# A helical minibinder against a GFA family protein

A phenylalanine near the C-terminus, just beyond two arginines, marks the site on this GFA family protein from Alphaproteobacteria. The site also takes in hydrophobic strands and a threonine-rich loop.

Target sequence: MSMVSGGCLCGRIRYTATAAPAFTGICHCRDCQRATGSAFGTVVAFPREAVTILGDLRHYQGAGDSGRSITRGFCPNCGSSLTVEVTTTPELLLLAAGTLDDPAVVHPTAEIFCDSAQPWVQLRGERRRFPRQATRR

Starting binder, 69 residues: MSNEEFLERGKRFYKLYRRYRRRNGGSPSALRDFFAAAKLSEEDRFMFYVFAWNAAEEGKDPDEDFDDN

The binder's first helix runs from that phenylalanine, target F130, to the loop bearing target T88 and E91. Its second helix reaches target E49 and L92, and its third crosses the strands around target F23 and I112. Each candidate makes one change to the template, the best design so far. All structures and binding outcomes here are computed predictions rather than measurements.

Candidate 1. Predicted binding strength for Y14S is lower than for the template. In the first helix, binder Y14 rests against target T88 and hydrogen-bonds to its backbone. Serine keeps a hydroxyl but makes no steady contact, probably because it is too short. The binder shifts, and its R21 loses a salt bridge to target E91. The template stays.

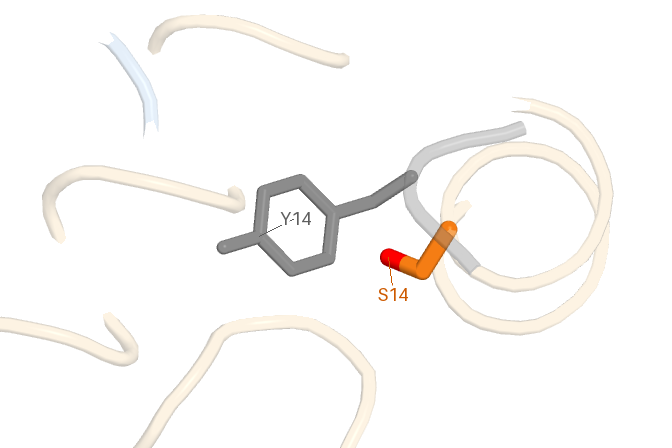
Y14S, with the old binder laid onto the new pose, the old side chain gray and the new one orange; target residues, otherwise blue, are too distant to be drawn. Here and below, any dashes link polar atoms that lie close in one sampled model; the text follows the consensus of the predictions, so the two can differ.

Candidate 2. Taken alone, N54F is predicted to bind much more tightly than the template. The asparagine, in the third helix, only grazes target Q133. Phenylalanine settles against target I112, F113, F130 and R132, and binder E57 gains contact with target I112. The ring probably buries a largely hydrophobic patch that a small polar amide leaves unused. This candidate becomes the template.

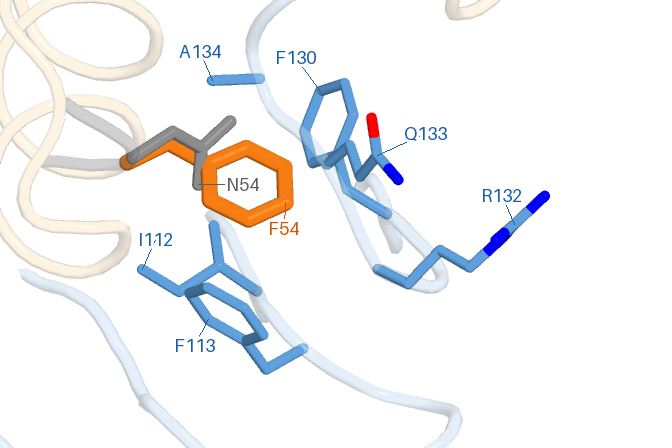
N54F, with the old binder laid onto the new pose, among target I112, F113, F130, R132 and Q133.

Candidate 3. By the model's reckoning, F51W is about as good a binder as the template. Neither ring at this third-helix position touches the target steadily, so the larger one seems to have nothing more to bury. Binder P28 loses contact with target E49 at no evident cost. The change is not kept.

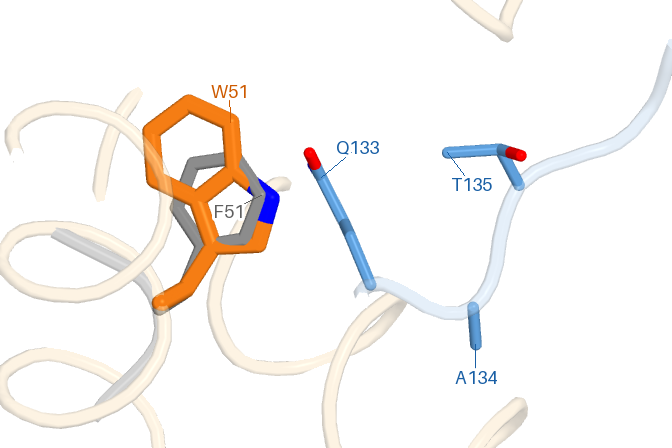
F51W, shown with target Q133, A134 and T135.

Candidate 4. Upon E64Y, the complex is expected to form less readily. Neither residue at this binder loop position has a steady target partner. Elsewhere, binder Y14 moves its hydrogen bond from the backbone of target T88 to the side chain, and binder Y17 stops packing against target E91. Losing the negative charge may matter indirectly, but the contacts give no clear cause. E64 stays.

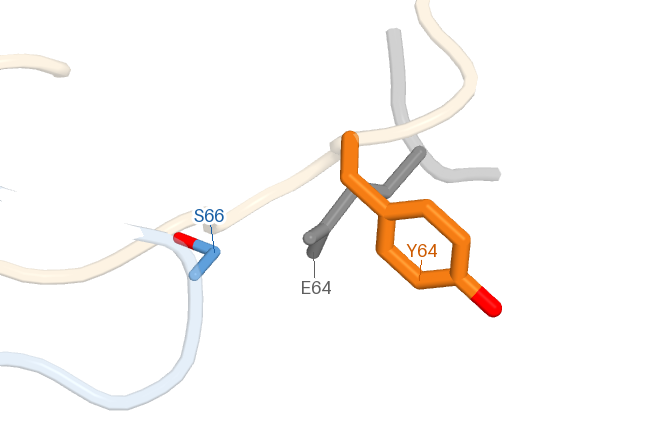
E64Y, shown with target S66.

Candidate 5. Computed binding strength for R21E is far lower than for the template. Binder R21, in the first helix, lies against target P90 and forms a salt bridge with target E91. Glutamate does neither, and the backbone hydrogen bond from binder A52 to target T88 also disappears. The charge reversal probably turns attraction to target E91 into repulsion. The template keeps R21.

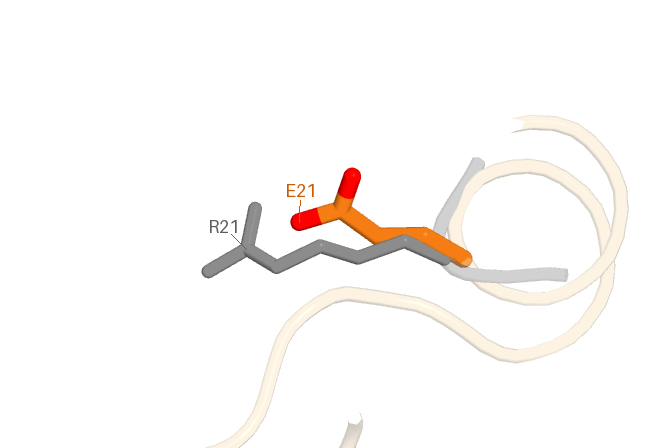
R21E, with the old binder laid onto the new pose and no target residue near enough to be drawn.

Candidate 6. On its own, N3F is predicted to bind much less tightly than the template. At the start of the first helix, binder N3 hydrogen-bonds to target R128 and the backbone of target R129 while touching target F130. Phenylalanine instead lies along target F130 through A134. Although contacts also form elsewhere, binder M1 and F6 let go of target R128, and binder L7 leaves target F130. Broader contact apparently cannot replace the amide's directed hydrogen bonds. N3 is retained.

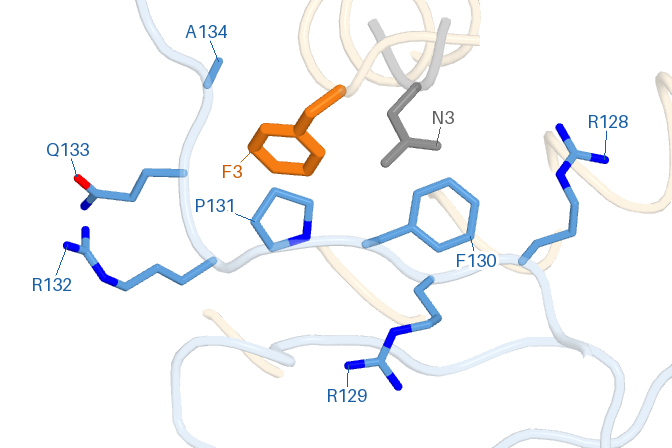
N3F, beside the target stretch from R128 to A134.

Candidate 7. The model rates E64D about as strong a binder as the template. Aspartate shortens this loop side chain while preserving its charge. Like glutamate, it has no steady target contact, and the rest of the interface is undisturbed. Set beside E64Y, this suggests that acidity matters more here than exact length. The template is unchanged.

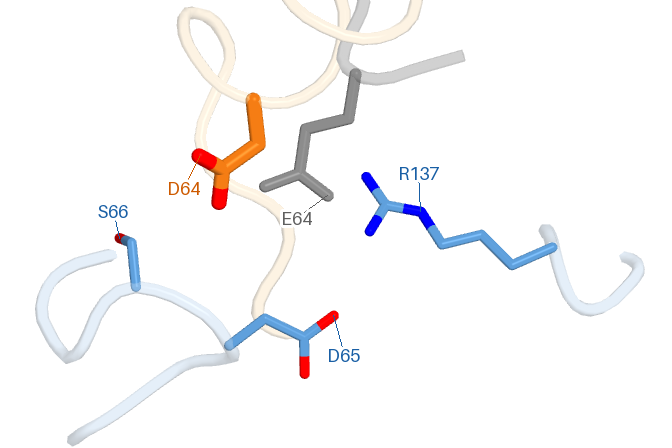
E64D, shown with target D65, S66 and R137.

Candidate 8. With Y17Q, the modelled complex forms far less readily. Binder Y17, in the first helix, both leans on target E91 and hydrogen-bonds to it. Glutamine scarcely reaches that residue, and binder Y14 loses its bond to the backbone of target T88. Since an amide can also donate hydrogen bonds, the likely deficit is the reach and flat surface of the ring. Y17 stays.

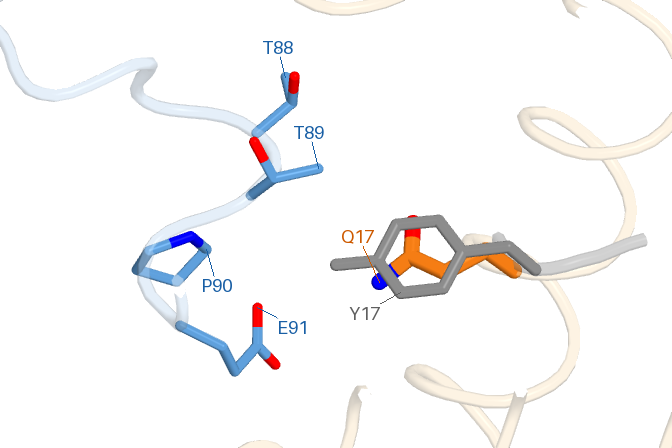
Y17Q, beside target T88, T89, P90 and E91.

Candidate 9. Predicted binding strength for A52S is higher than for the template. Both residues at this third-helix position hydrogen-bond to target T88 through their backbone, and no contact is gained or lost. A small hydroxyl may suit the neighboring threonines of the target, but the contacts do not explain the gain. A52S joins N54F in the template.

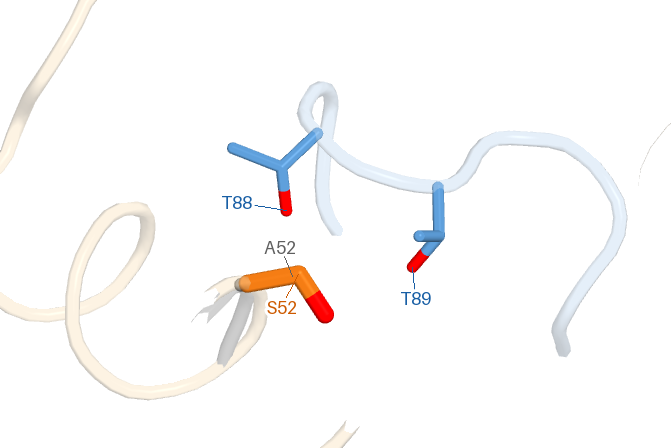
A52S, beside target T88 and T89.

Candidate 10. Taken alone, F48V is expected to bind much less tightly than the template. Binder F48 reaches from the third helix to target T89, a contact that valine loses. The hydrogen bond from binder Y14 to target T88 goes too, as do the packing of binder Y17 and the salt bridge of binder R21 at target E91. New contacts with target L94 and I70 do not compensate. The ring may help seat the target loop against the first helix, and F48 is kept.

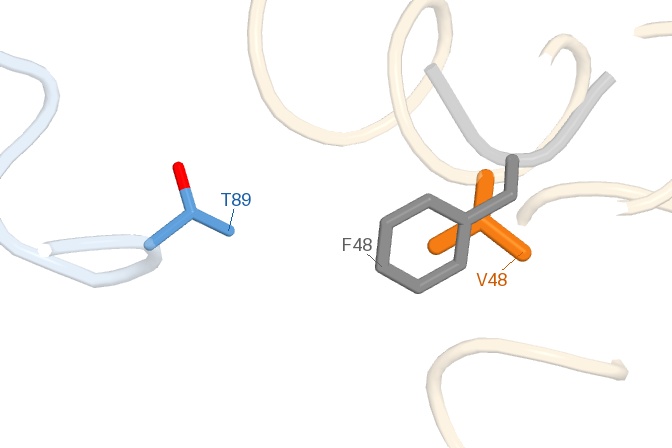
F48V, beside target T89.

Candidate 11. By the model's reckoning, K11L is a weaker binder than the template. The first-helix lysine has no steady target contact, and leucine only brushes target R137. Farther along the helix, binder R18 and R21 gain contacts with target T88 and P90, while binder Y14 loses its bond to target T88 and binder Y17 its packing against target E91. The cost may lie in this rearrangement. The change is dropped.

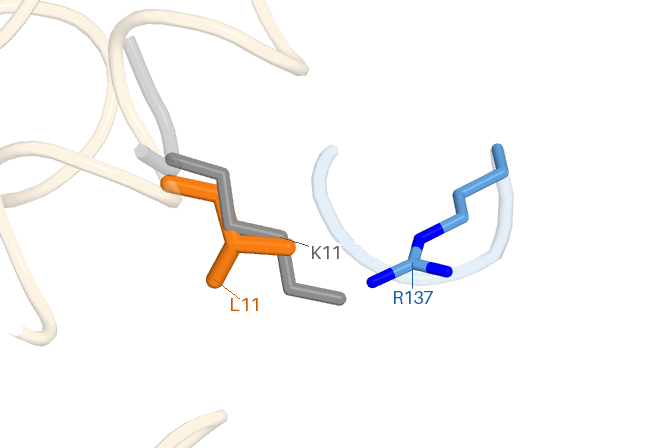
K11L, shown with target R137.

Candidate 12. Upon F51W, now made in the template carrying S52, the complex is predicted to form less readily. Phenylalanine again has no steady contact, while tryptophan just skims target Q133. The same change is neutral in candidate 3, so the neighboring serine may affect how the bulkier ring fits, although the contacts reveal no cause. F51 remains.

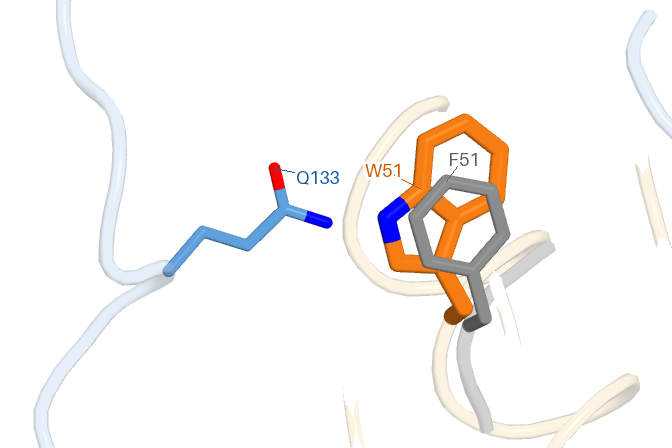
F51W, shown with target Q133.

Candidate 13. Computed binding strength for Y49L seems level with the template. In the third helix, binder Y49 covers target A22, F23 and L92. Leucine holds on to target A22 and F23, and binder R21 gains contact with target P90. Hydrophobic bulk appears sufficient here, without a ring or hydroxyl. The template retains Y49.

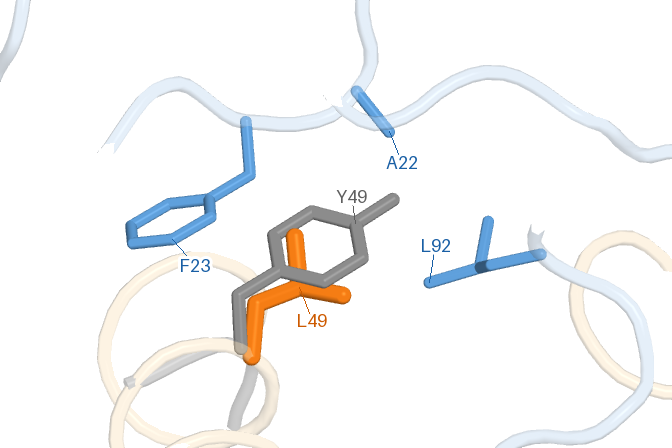
Y49L, among target A22, F23 and L92.

Candidate 14. By itself, M1Y is predicted to bind much less tightly than the template. The binder's first residue hydrogen-bonds to target R128 through its backbone with either side chain. The losses lie elsewhere: binder A56 gives up its backbone bond to target S69, and binder P62 parts from target T87. The binder may sit differently, but the local contacts do not account for so large a drop. M1 stays.

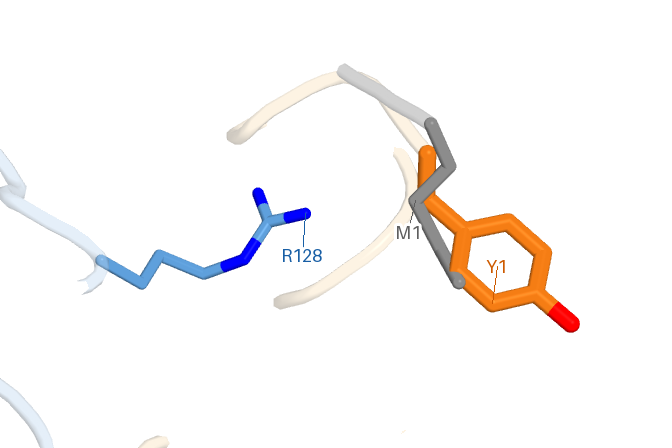
M1Y, beside target R128.

Candidate 15. The model makes E58R a weaker binder than the template. Both side chains touch target F113 from the end of the third helix, but binder P62 loses contact with target T87. Because target R132 is nearby, a positive charge may be less welcome here than a negative one. The change is not carried forward.

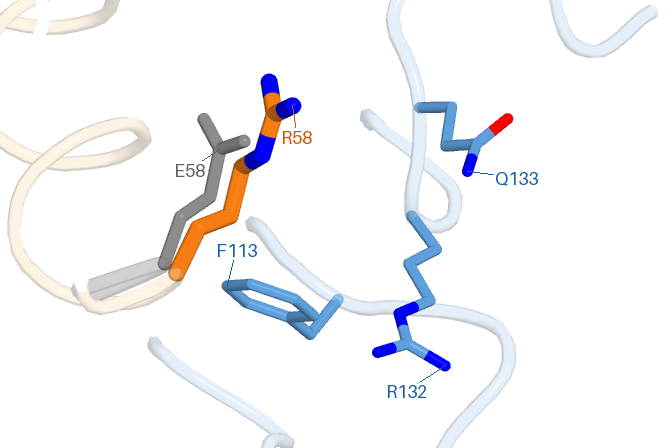
E58R, shown with target F113, R132 and Q133.

Candidate 16. With E57L, the complex is expected to form about as readily. Binder E57, in the third helix, nestles among target C27, I70, I112 and F113 and forms a salt bridge with target R72. Leucine keeps the packing without the bridge, and binder S2 gains a backbone bond to target R128. A better match to the nonpolar surroundings may offset the lost charge pair. E57 remains.

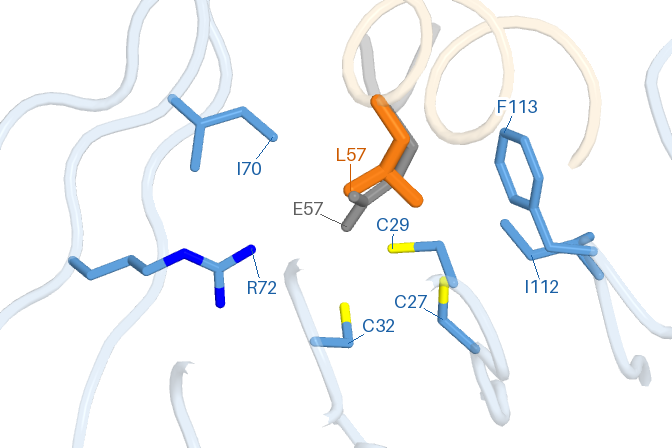
E57L, among target C27, I70, R72, I112 and F113.

Candidate 17. Predicted binding strength for N3W is far lower than for the template. Tryptophan lies against target P131 and R132, giving up the asparagine's hydrogen bonds to target R128 and R129. As with N3F, binder M1 and F6 lose target R128, and binder L7 loses target F130. Both results suggest that a large ring dislodges the start of the first helix. The template keeps N3.

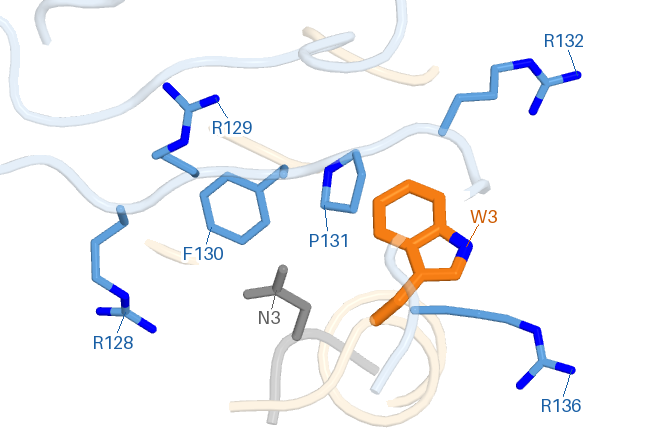
N3W, beside target R128, R129, F130, P131 and R132.

Candidate 18. Taken alone, Y17S is expected to bind much less tightly than the template. Binder Y17 touches target T89 and E91 and hydrogen-bonds to the latter, whereas serine makes no steady contact. Binder Y49 picks up a hydrogen bond to target E91, but binder R21 loses its salt bridge and binder Y14 its bond to target T88. As with glutamine, polarity without the ring seems insufficient. Y17 is retained.

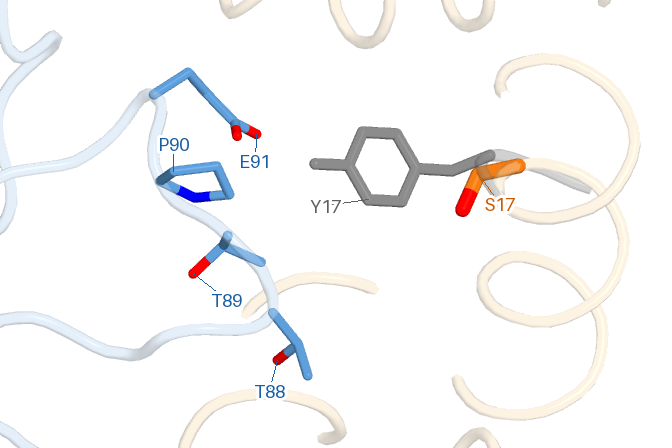
Y17S, beside target T88, T89, P90 and E91.

The best design overall is candidate 9, N54F+A52S. It is predicted to bind far better than the starting design, and its interface is modelled with confidence.

Final sequence: MSNEEFLERGKRFYKLYRRYRRRNGGSPSALRDFFAAAKLSEEDRFMFYVFSWFAAEEGKDPDEDFDDN

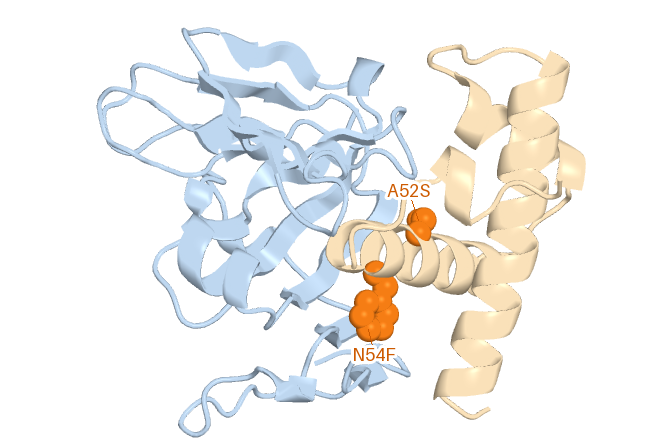
The whole final complex, with the target pale blue, the binder pale orange and the side chains changed by N54F+A52S as orange spheres.

For this target, the predictions favor a hydrophobic ring at binder position 54, where phenylalanine meets target I112, F113 and F130 and brings the largest gain. Serine is preferred to alanine at binder position 52, for reasons that remain unclear. Between them, binder W53 lies across target F23, G25, I26, C27, V43 and I112, although no candidate tests its importance.

At the target loop from T88 to E91, the predictions favor long side chains on the binder: tyrosines at 14 and 17 for packing and hydrogen bonding, arginine at 21 opposite target E91, and phenylalanine at 48 against target T89. At target R128 and R129, they favor the compact, hydrogen-bonding asparagine at binder position 3. There is more freedom at binder positions 49 and 57, which accept leucine, and at 64, which accepts aspartate.

The changes to avoid in the binder, on these predictions, are large rings at position 3, tyrosine at 1, smaller side chains at 14, 17 or 48, and charge reversal at 21 or 58. Even positions without steady target contact call for care: K11L and E64Y lower predicted binding, and F51W is neutral at best.